Recognition of a DUF1877 domain protein by a minibinder

The surface this binder covers has two parts: an acidic helix with an exposed tryptophan, and a neighboring stretch of beta sheet where the two ends of the target chain lie together. The target is a DUF1877 domain-containing protein from Corynebacterium heidelbergense, and the binder has 68 residues.

Target sequence: MLVLNLYEIDEAMVEQLRSSEDPADLAWEVAEEGDGETTDFDKHWMDAKEIFADEPAVTRAFGVDPLDEDEQVFVFSPQEVAQLAEELAAVDVHKREAEPMERASGDTEEDDLVEAIEVVDGLTTFFHDAAASNSGVLLLYG

Starting binder sequence: MTEIERVILAELEKLRIVMQAAGSYSGLLPNAFKILRKKRERFGGEYSKEEARKIMRRVYYEEFLNNS

Predicted complex (target, then binder):
Amino acid sequence: MLVLNLYEIDEAMVEQLRSSEDPADLAWEVAEEGDGETTDFDKHWMDAKEIFADEPAVTRAFGVDPLDEDEQVFVFSPQEVAQLAEELAAVDVHKREAEPMERASGDTEEDDLVEAIEVVDGLTTFFHDAAASNSGVLLLYG
Amino acid sequence: MTEIERVILAELEKLRIVMQAAGSYSGLLPNAFKILRKKRERFGGEYSKEEARKIMRRVYYEEFLNNS
Repeated sequence: MLVLNLYEIDEAMVEQLRSSEDPADLAWEVAEEGDGETTDFDKHWMDAKEIFADEPAVTRAFGVDPLDEDEQVFVFSPQEVAQLAEELAAVDVHKREAEPMERASGDTEEDDLVEAIEVVDGLTTFFHDAAASNSGVLLLYG
Repeated sequence: MTEIERVILAELEKLRIVMQAAGSYSGLLPNAFKILRKKRERFGGEYSKEEARKIMRRVYYEEFLNNS
């Protein structure tokens, strides 16, 4: 999976995705035809996930309970978005820049860390904005 | 693979070349949807909108991303 896609969705769509017999198909329909705010993260989302694996809020933001067997689709209710946005705001992503390079995987480079921080900052901003809109979020790995 | 699946995969491979040259896969899925819309017209009489989406999704994950 090359890209992590995020979509701002309303609570009704969260419930539809959670009750769907084919949530991956419905998620693709939402991604194709939806008019909510969206963002994506290129390959560096994998680096961010590995580097910040010790941050529970970051791990949850990448999704923990998939809706589908291939683990492509995750959703957050507006309540879960609001809580996660608060927890993400408390993460000090720059703490790692101020310390000697510590290994998350044993081969982390400085450029990988910069890109990983940008992903976490982007996730934090997206969840914050979705929380402000009282919206849910769809994650679609693609 | 069926003929429609081979056509879809060929278009996705062209997209991969463009994005590799650009050094970024940002916007990959929106551009894949453009391909689906064009091919839906070619085969739309044979497949419903939902069926076409399922075909595209299977080709995307099972054939295209596996070759990444």

The target's helix presents Asp25, Trp28, Glu29, Glu32 and Glu33, with Asp22 just before it. The strands contribute Val3, Asn5, Asp40 and the terminal Leu140, Tyr141 and Gly142. The binder meets this surface with its second and third helices and the loop that precedes the second. All structures and binding outcomes here are computational estimates, and none has been measured.

Each candidate carries a mutation in the binder and is compared with the template, the best design up to that point. The first template is the starting sequence.

1. R53K changes an arginine in the binder's third helix that forms salt bridges with target Asp25 and Glu29, hydrogen bonds to the Asp25 backbone, and lies against Trp28 and Glu29. The candidate is predicted to bind far more weakly, and the mutation is dropped. No reliable bound arrangement emerges. Lysine keeps the charge, so the site probably also depends on arginine's flat guanidinium group, which can donate hydrogen bonds in several directions while resting on a ring.

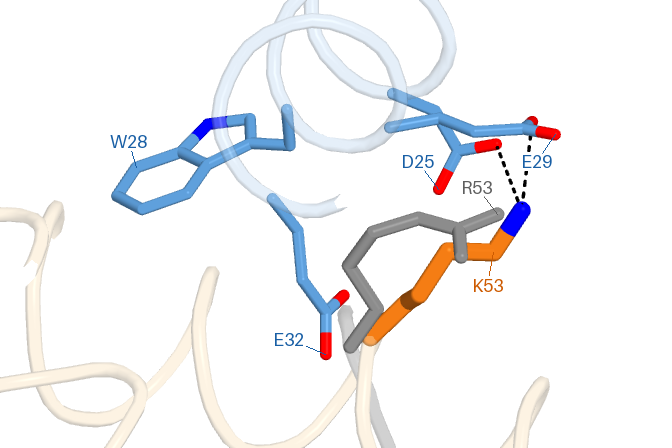
R53K beside target Asp25, Trp28, Glu29 and Glu32, with the old side chain in gray, the new one in orange and target residues in blue. In every panel, a dashed line is a polar contact in that particular model; some don't hold up in repeat predictions, and the text doesn't count them.

2. R57Y acts one turn farther along that helix, where the arginine pairs with target Asp22 and packs against Ala24, Asp25 and Trp28. Computed binding goes down sharply, and the template stands. The binder's placement becomes uncertain. A rigid, neutral ring presumably cannot replace a flexible chain that carries positive charge to an acidic patch.

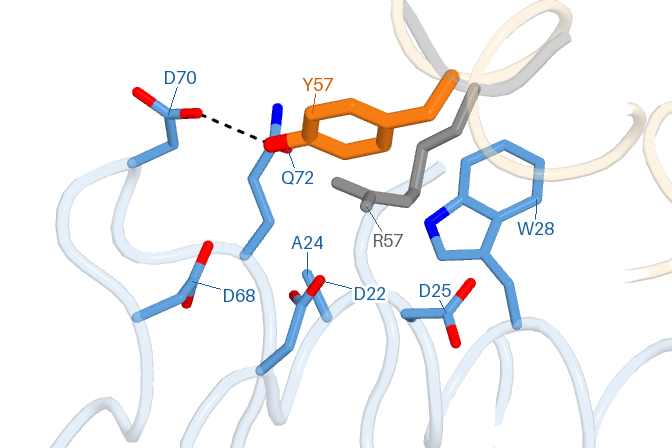
R57Y with target Asp22, Ala24, Asp25 and Trp28 among the residues drawn.

3. R57A cuts the same arginine back to a methyl group. This is computed to be strongly unfavorable and is not kept. Ala57 touches only target Trp28, and binder Lys54 leaves Asp25. Binder Arg53 gains a salt bridge to Glu32, but that apparently cannot repay the lost Asp22 pairing and packing.

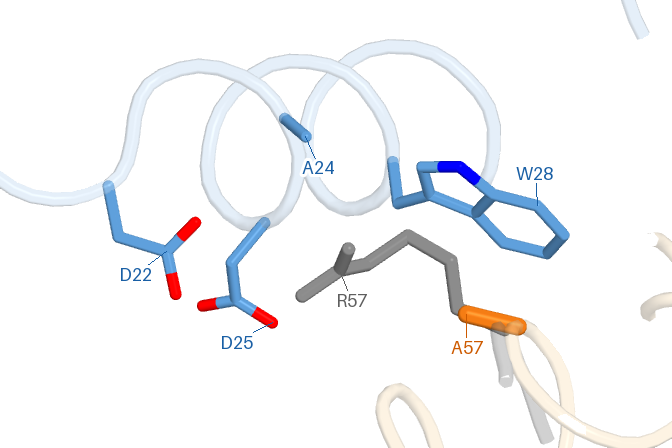
R57A near target Asp22, Ala24, Asp25 and Trp28.

4. S48T alters a loop residue just before the binder's third helix, with no steady contact to the target. The candidate is predicted to bind more tightly and becomes the template. Thr48 does not engage the target either, so contacts do not explain the gain. Both serine and threonine can cap the start of a helix, and threonine may suit this one better.

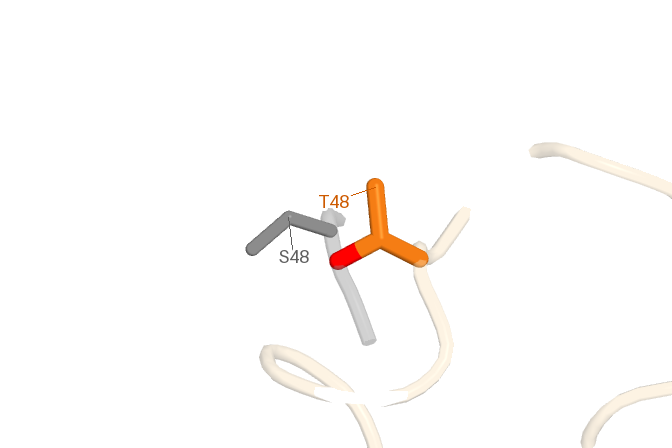
S48T, with no target residue near enough to be drawn.

5. Y25I replaces a tyrosine in the binder's contact loop that rests on target Leu2. Computed binding falls steeply, and the tyrosine stays. The model finds no convincing way to dock the variant. Isoleucine is hydrophobic but shorter and branched near the backbone, so it may fail to cover the target's N-terminus or may distort the loop.

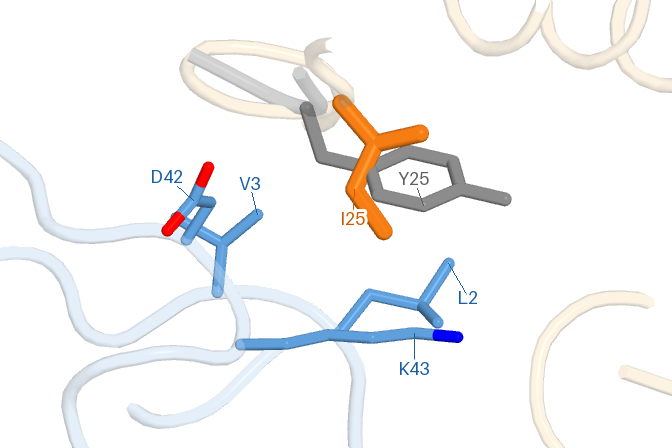
I25 of the Y25I variant, laid onto the earlier design's pose near target Leu2, Val3, Asp42 and Lys43.

6. S26D changes the next loop residue, a serine that hydrogen bonds to target Asp40. The mutation is computed to be unfavorable and is set aside. Asp26 sits close to both Asp40 and Asp42, so like-charge repulsion in place of a hydrogen bond is the likely cost. Nearby packing also shifts, with binder Tyr25, Leu28 and Leu65 leaving target Leu2, and Tyr25 and Arg16 meeting Met1.

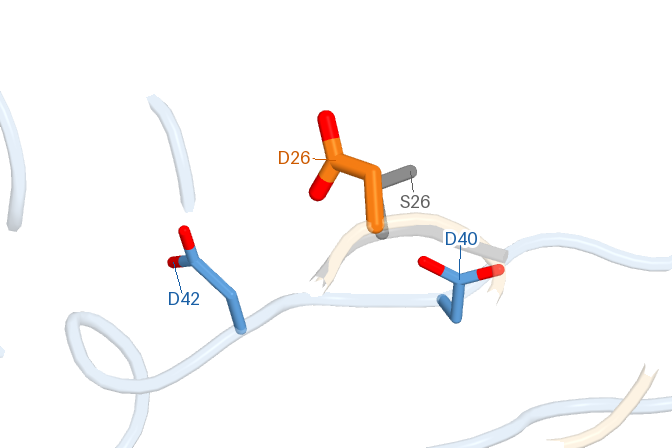
S26D beside target Asp40 and Asp42.

7. R37Q concerns an arginine in the binder's second helix that only grazes target Glu32. The candidate is predicted to bind much more weakly and is discarded. It has no dependable bound structure. So faint a contact hardly accounts for the loss, though positive charge near the acidic helix may help even without close pairing.

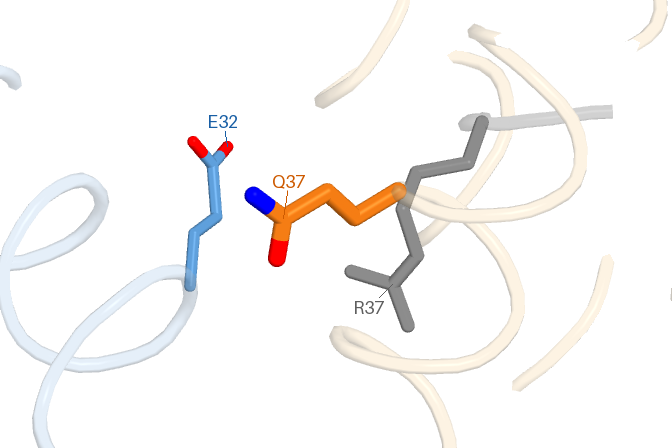
R37Q near target Glu32.

8. L65V shortens a leucine late in the binder's third helix that touches target Leu2 and Gly142. Computed binding goes down, so the leucine is retained. Val65 reaches Leu2 but not Gly142. Binder Tyr25 and Leu28 leave Leu2, while Tyr25 gains contacts with Met1 and Asp42, and Tyr60 bonds to the Gly142 backbone. Valine's shorter reach and poorer fit to a helix may outweigh these additions.

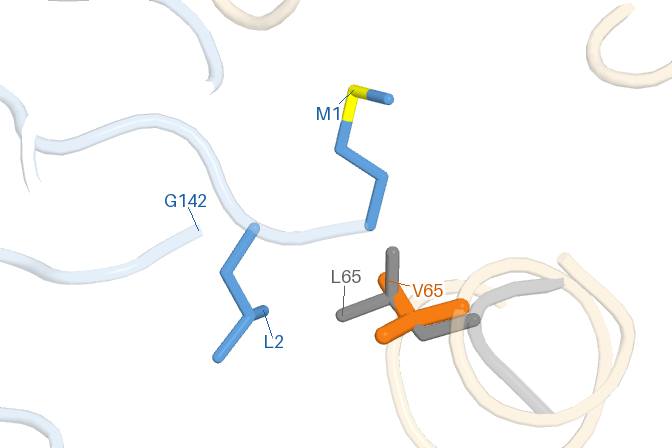
L65V with target Met1, Leu2 and Gly142.

9. L29F enlarges a leucine of the binder's second helix that sits against target Asn5 and Trp28. The change is computed to be highly unfavorable, leaving the template as it is. No trustworthy complex is obtained. The space between the target's sheet and its tryptophan is probably too tight for a phenyl ring.

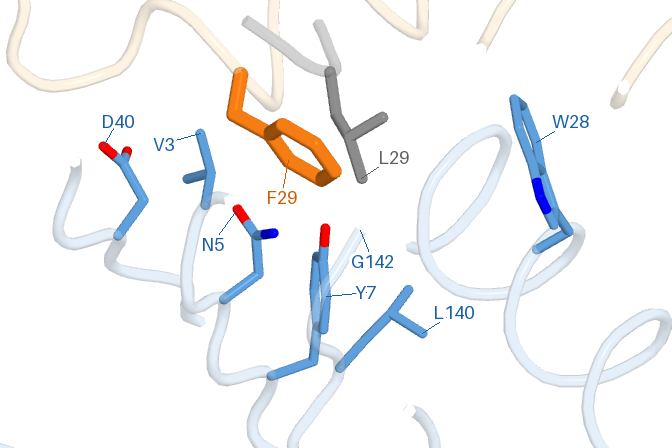
L29F among target Val3, Asn5, Trp28, Leu140 and Gly142.

10. R57M returns to the binder arginine that, in this template, pairs with target Asp22 and packs on Ala24 and Trp28. The candidate is predicted to bind more weakly and is not adopted. Met57 lies against Ala24, Asp25 and Trp28 but cannot form the salt bridge, and binder Tyr25 and Leu28 move from Leu2 to Met1. The penalty is milder than those seen with tyrosine and alanine, suggesting that a long, flexible chain does part of the job and the charge does the rest.

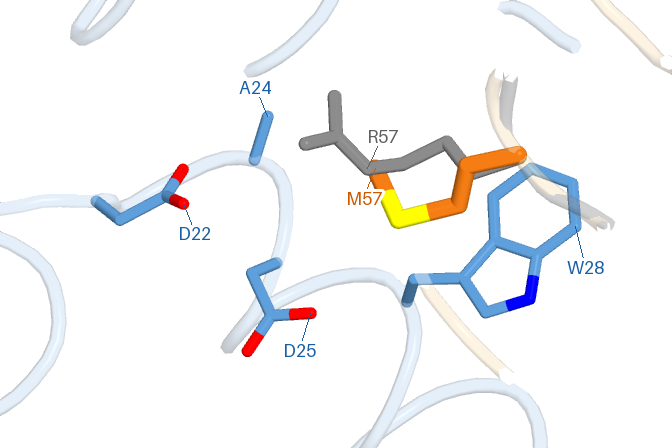
R57M near target Asp22, Ala24, Asp25 and Trp28.

11. A52V adds bulk to a residue in the binder's third helix that has no lasting target contact. Computed binding goes up, and the new template carries S48T+A52V. Val52 stays off the target, but binder Arg37 now forms a salt bridge with Glu32 and Leu29 reaches Gly142. Binder Tyr25 moves to Met1 as it, Leu28 and Leu65 leave Leu2. Valine may improve packing within the binder and thereby adjust how its helices meet the target.

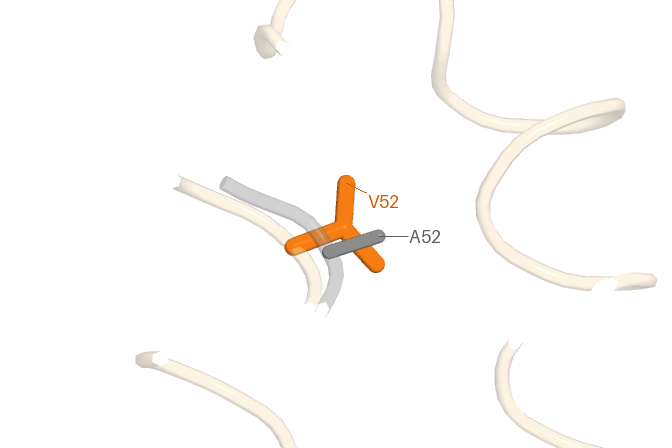
A52V, with no target residue within drawing range.

12. E46Q removes the charge from a binder glutamate at the end of the second helix, which makes no persistent contact with the target. Predicted binding is far weaker, and Glu46 is kept. The variant cannot be placed on the target with confidence. Interface contacts offer no explanation, although the glutamate might stabilize the binder's own basic surroundings.

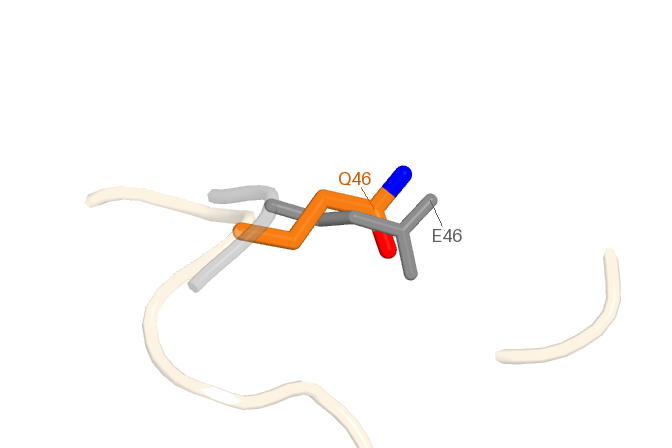
The E46Q variant laid onto the earlier design's pose, with no target residue close enough to show.

13. R40A truncates an arginine in the binder's second helix that forms a salt bridge with target Glu32. This is computed to be very unfavorable, and the mutation is abandoned. No well-defined binding mode remains. The likely cause is the loss of a long, positive side chain facing the acidic end of the target's helix.

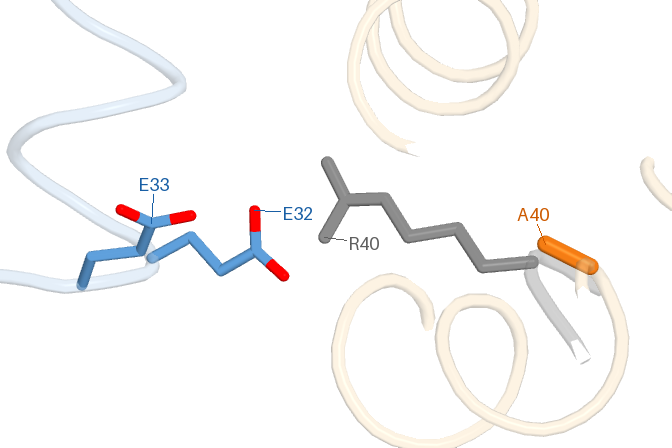
The R40A variant laid onto the earlier design's pose near target Glu32 and Glu33.

14. Y60W replaces a tyrosine in the binder's third helix that packs on target Trp28 and Gly142 and hydrogen bonds to the Gly142 backbone. Computed binding goes down, and the template is unchanged. Trp60 keeps the packing but loses the hydrogen bond. Binder Leu28 also parts from Val3, and Leu29 from Asn5 and Leu140, although Arg53 gains a salt bridge to Glu32. The larger ring may be lifting the leucines off the sheet.

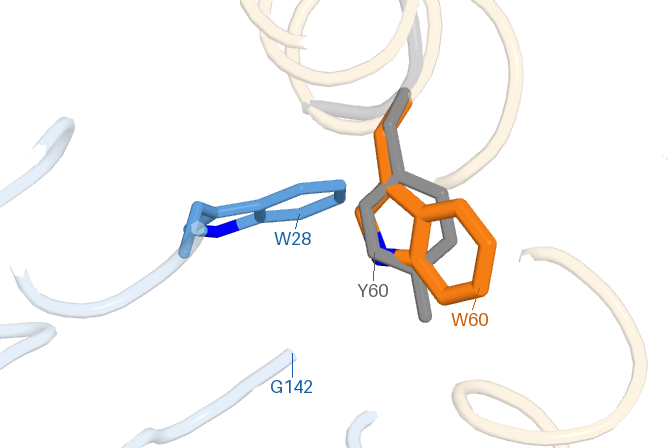
Y60W beside target Trp28 and Gly142.

15. K39M changes a lysine in the binder's second helix that does not steadily touch the target. The mutation is computed to be favorable and joins the template, now S48T+A52V+K39M. Met39 makes no steady target contact either, so the cause is not visible at the interface. Methionine may support the helix or ease crowding among the binder's positive charges.

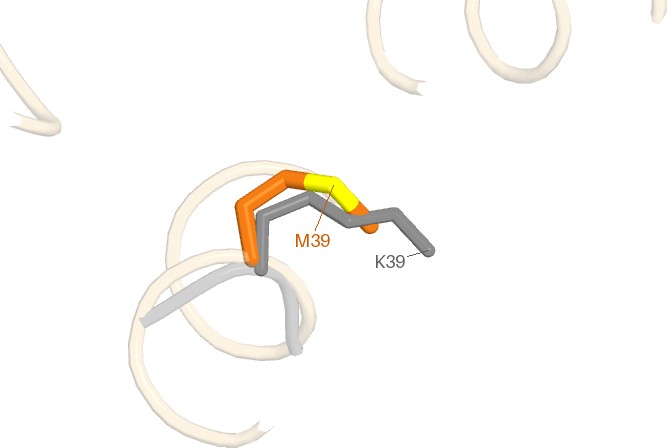
K39M, with no target residue near enough to appear.

16. F33H alters a phenylalanine of the binder's second helix that lies on target Trp28, Ala31 and Glu32. The candidate is predicted to bind more weakly, so Phe33 remains. His33 touches the same residues, but binder Leu29 loses Gly142 and Arg37 loses its salt bridge to Glu32. A smaller, more polar ring probably seats this helix less well on a largely nonpolar patch.

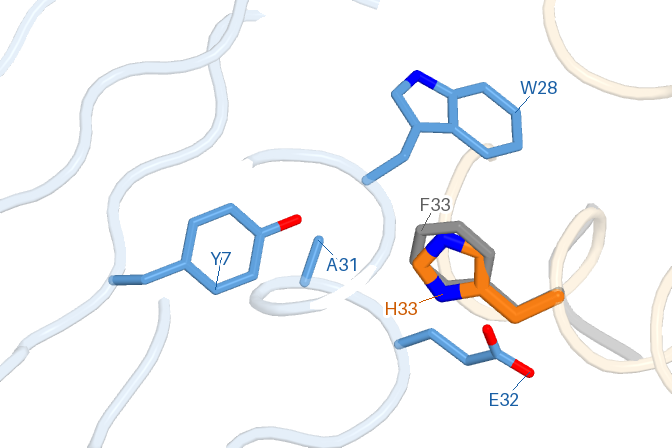
F33H with target Tyr7, Trp28, Ala31 and Glu32.

17. M56Y replaces a methionine in the binder's third helix that packs against target Trp28. Computed binding declines, and the mutation is not carried forward. Tyr56 still touches Trp28, and the contacts give no clear reason for the loss. Flexible methionine may simply mold to the tryptophan better than a rigid ring does.

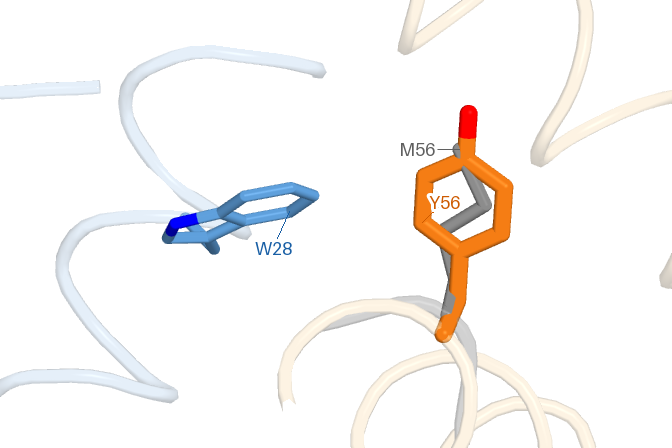
M56Y beside target Trp28.

18. R40K revisits the binder arginine paired with target Glu32. Computed binding is essentially unchanged, and the template keeps its arginine. Lys40 bridges to both Glu32 and Glu33, while binder Lys49 loses its salt bridge to Glu33 and Lys54 loses its own to Asp25. Together with the alanine result, this suggests that position 40 needs a long, positive side chain but, unlike position 53, accepts either kind.

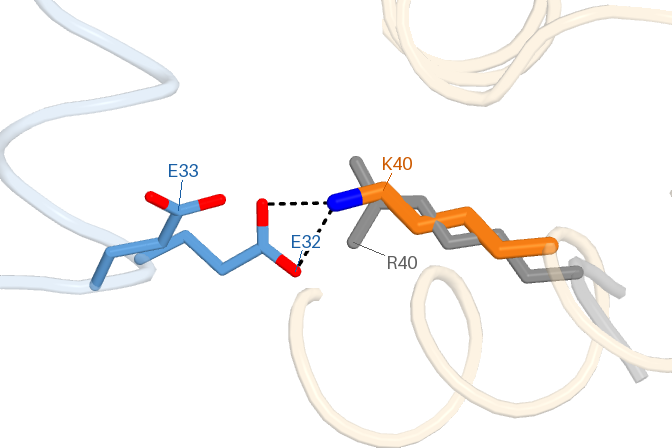
R40K near target Glu32 and Glu33.

19. Y61F removes the hydroxyl from a tyrosine in the binder's third helix that packs on target Trp28, Gln72 and Gly142 and hydrogen bonds to Trp28 and the Tyr141 backbone. The change is computed to be unfavorable, and the tyrosine is retained. Phe61 preserves the packing but loses the hydrogen bonds, which points to the hydroxyl as a useful anchor.

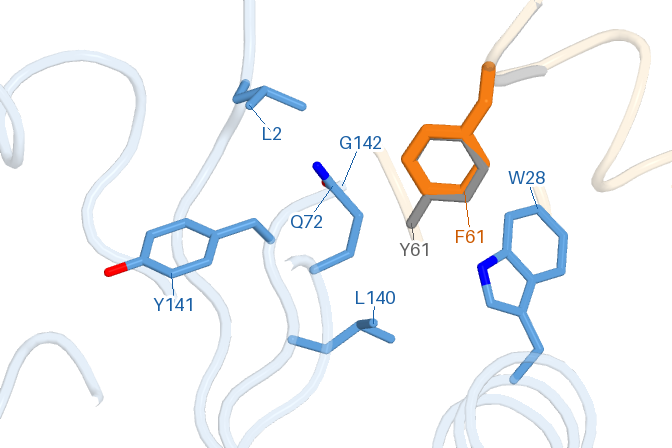
Y61F among target Trp28, Gln72, Tyr141 and Gly142.

The best design is candidate 15, K39M+S48T+A52V, which is predicted to bind far more tightly than the starting binder and has a confidently modelled interface. None of its new side chains steadily touches the target, so their benefit is probably indirect.

Final binder sequence: MTEIERVILAELEKLRIVMQAAGSYSGLLPNAFKILRKMRERFGGEYTKEEVRKIMRRVYYEEFLNNS

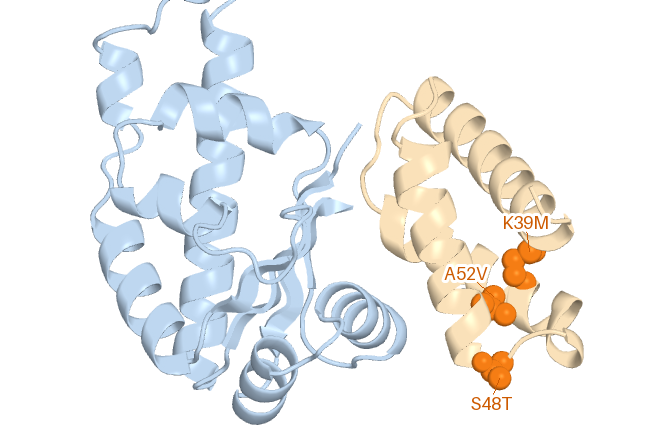
The final complex, with the target in pale blue, the binder in pale orange and the side chains changed by K39M+S48T+A52V as orange spheres.

The predictions favor a binder that encloses target Trp28 with closely fitted side chains: leucine at binder position 29, phenylalanine at 33, methionine at 56, and tyrosines at 60 and 61, whose hydroxyls can bond to the target's C-terminal backbone. Larger rings at 29, 56 or 60 and a more polar ring at 33 are disfavored. Tyrosine at 25 and leucine at 65 cover the target's N-terminus better than the smaller, branched alternatives tried.

Along the acidic helix, the predictions favor positive charge: arginine at binder positions 37, 53 and 57, and arginine or lysine at 40. Neutral replacements at 37, 40 and 57 are best avoided, as is lysine at 53. Opposite target Asp40 and Asp42, position 26 favors a small hydrogen bond donor over an acid. Away from the interface, the predictions favor keeping Glu46 and supporting the binding surface with Met39, Thr48 and Val52.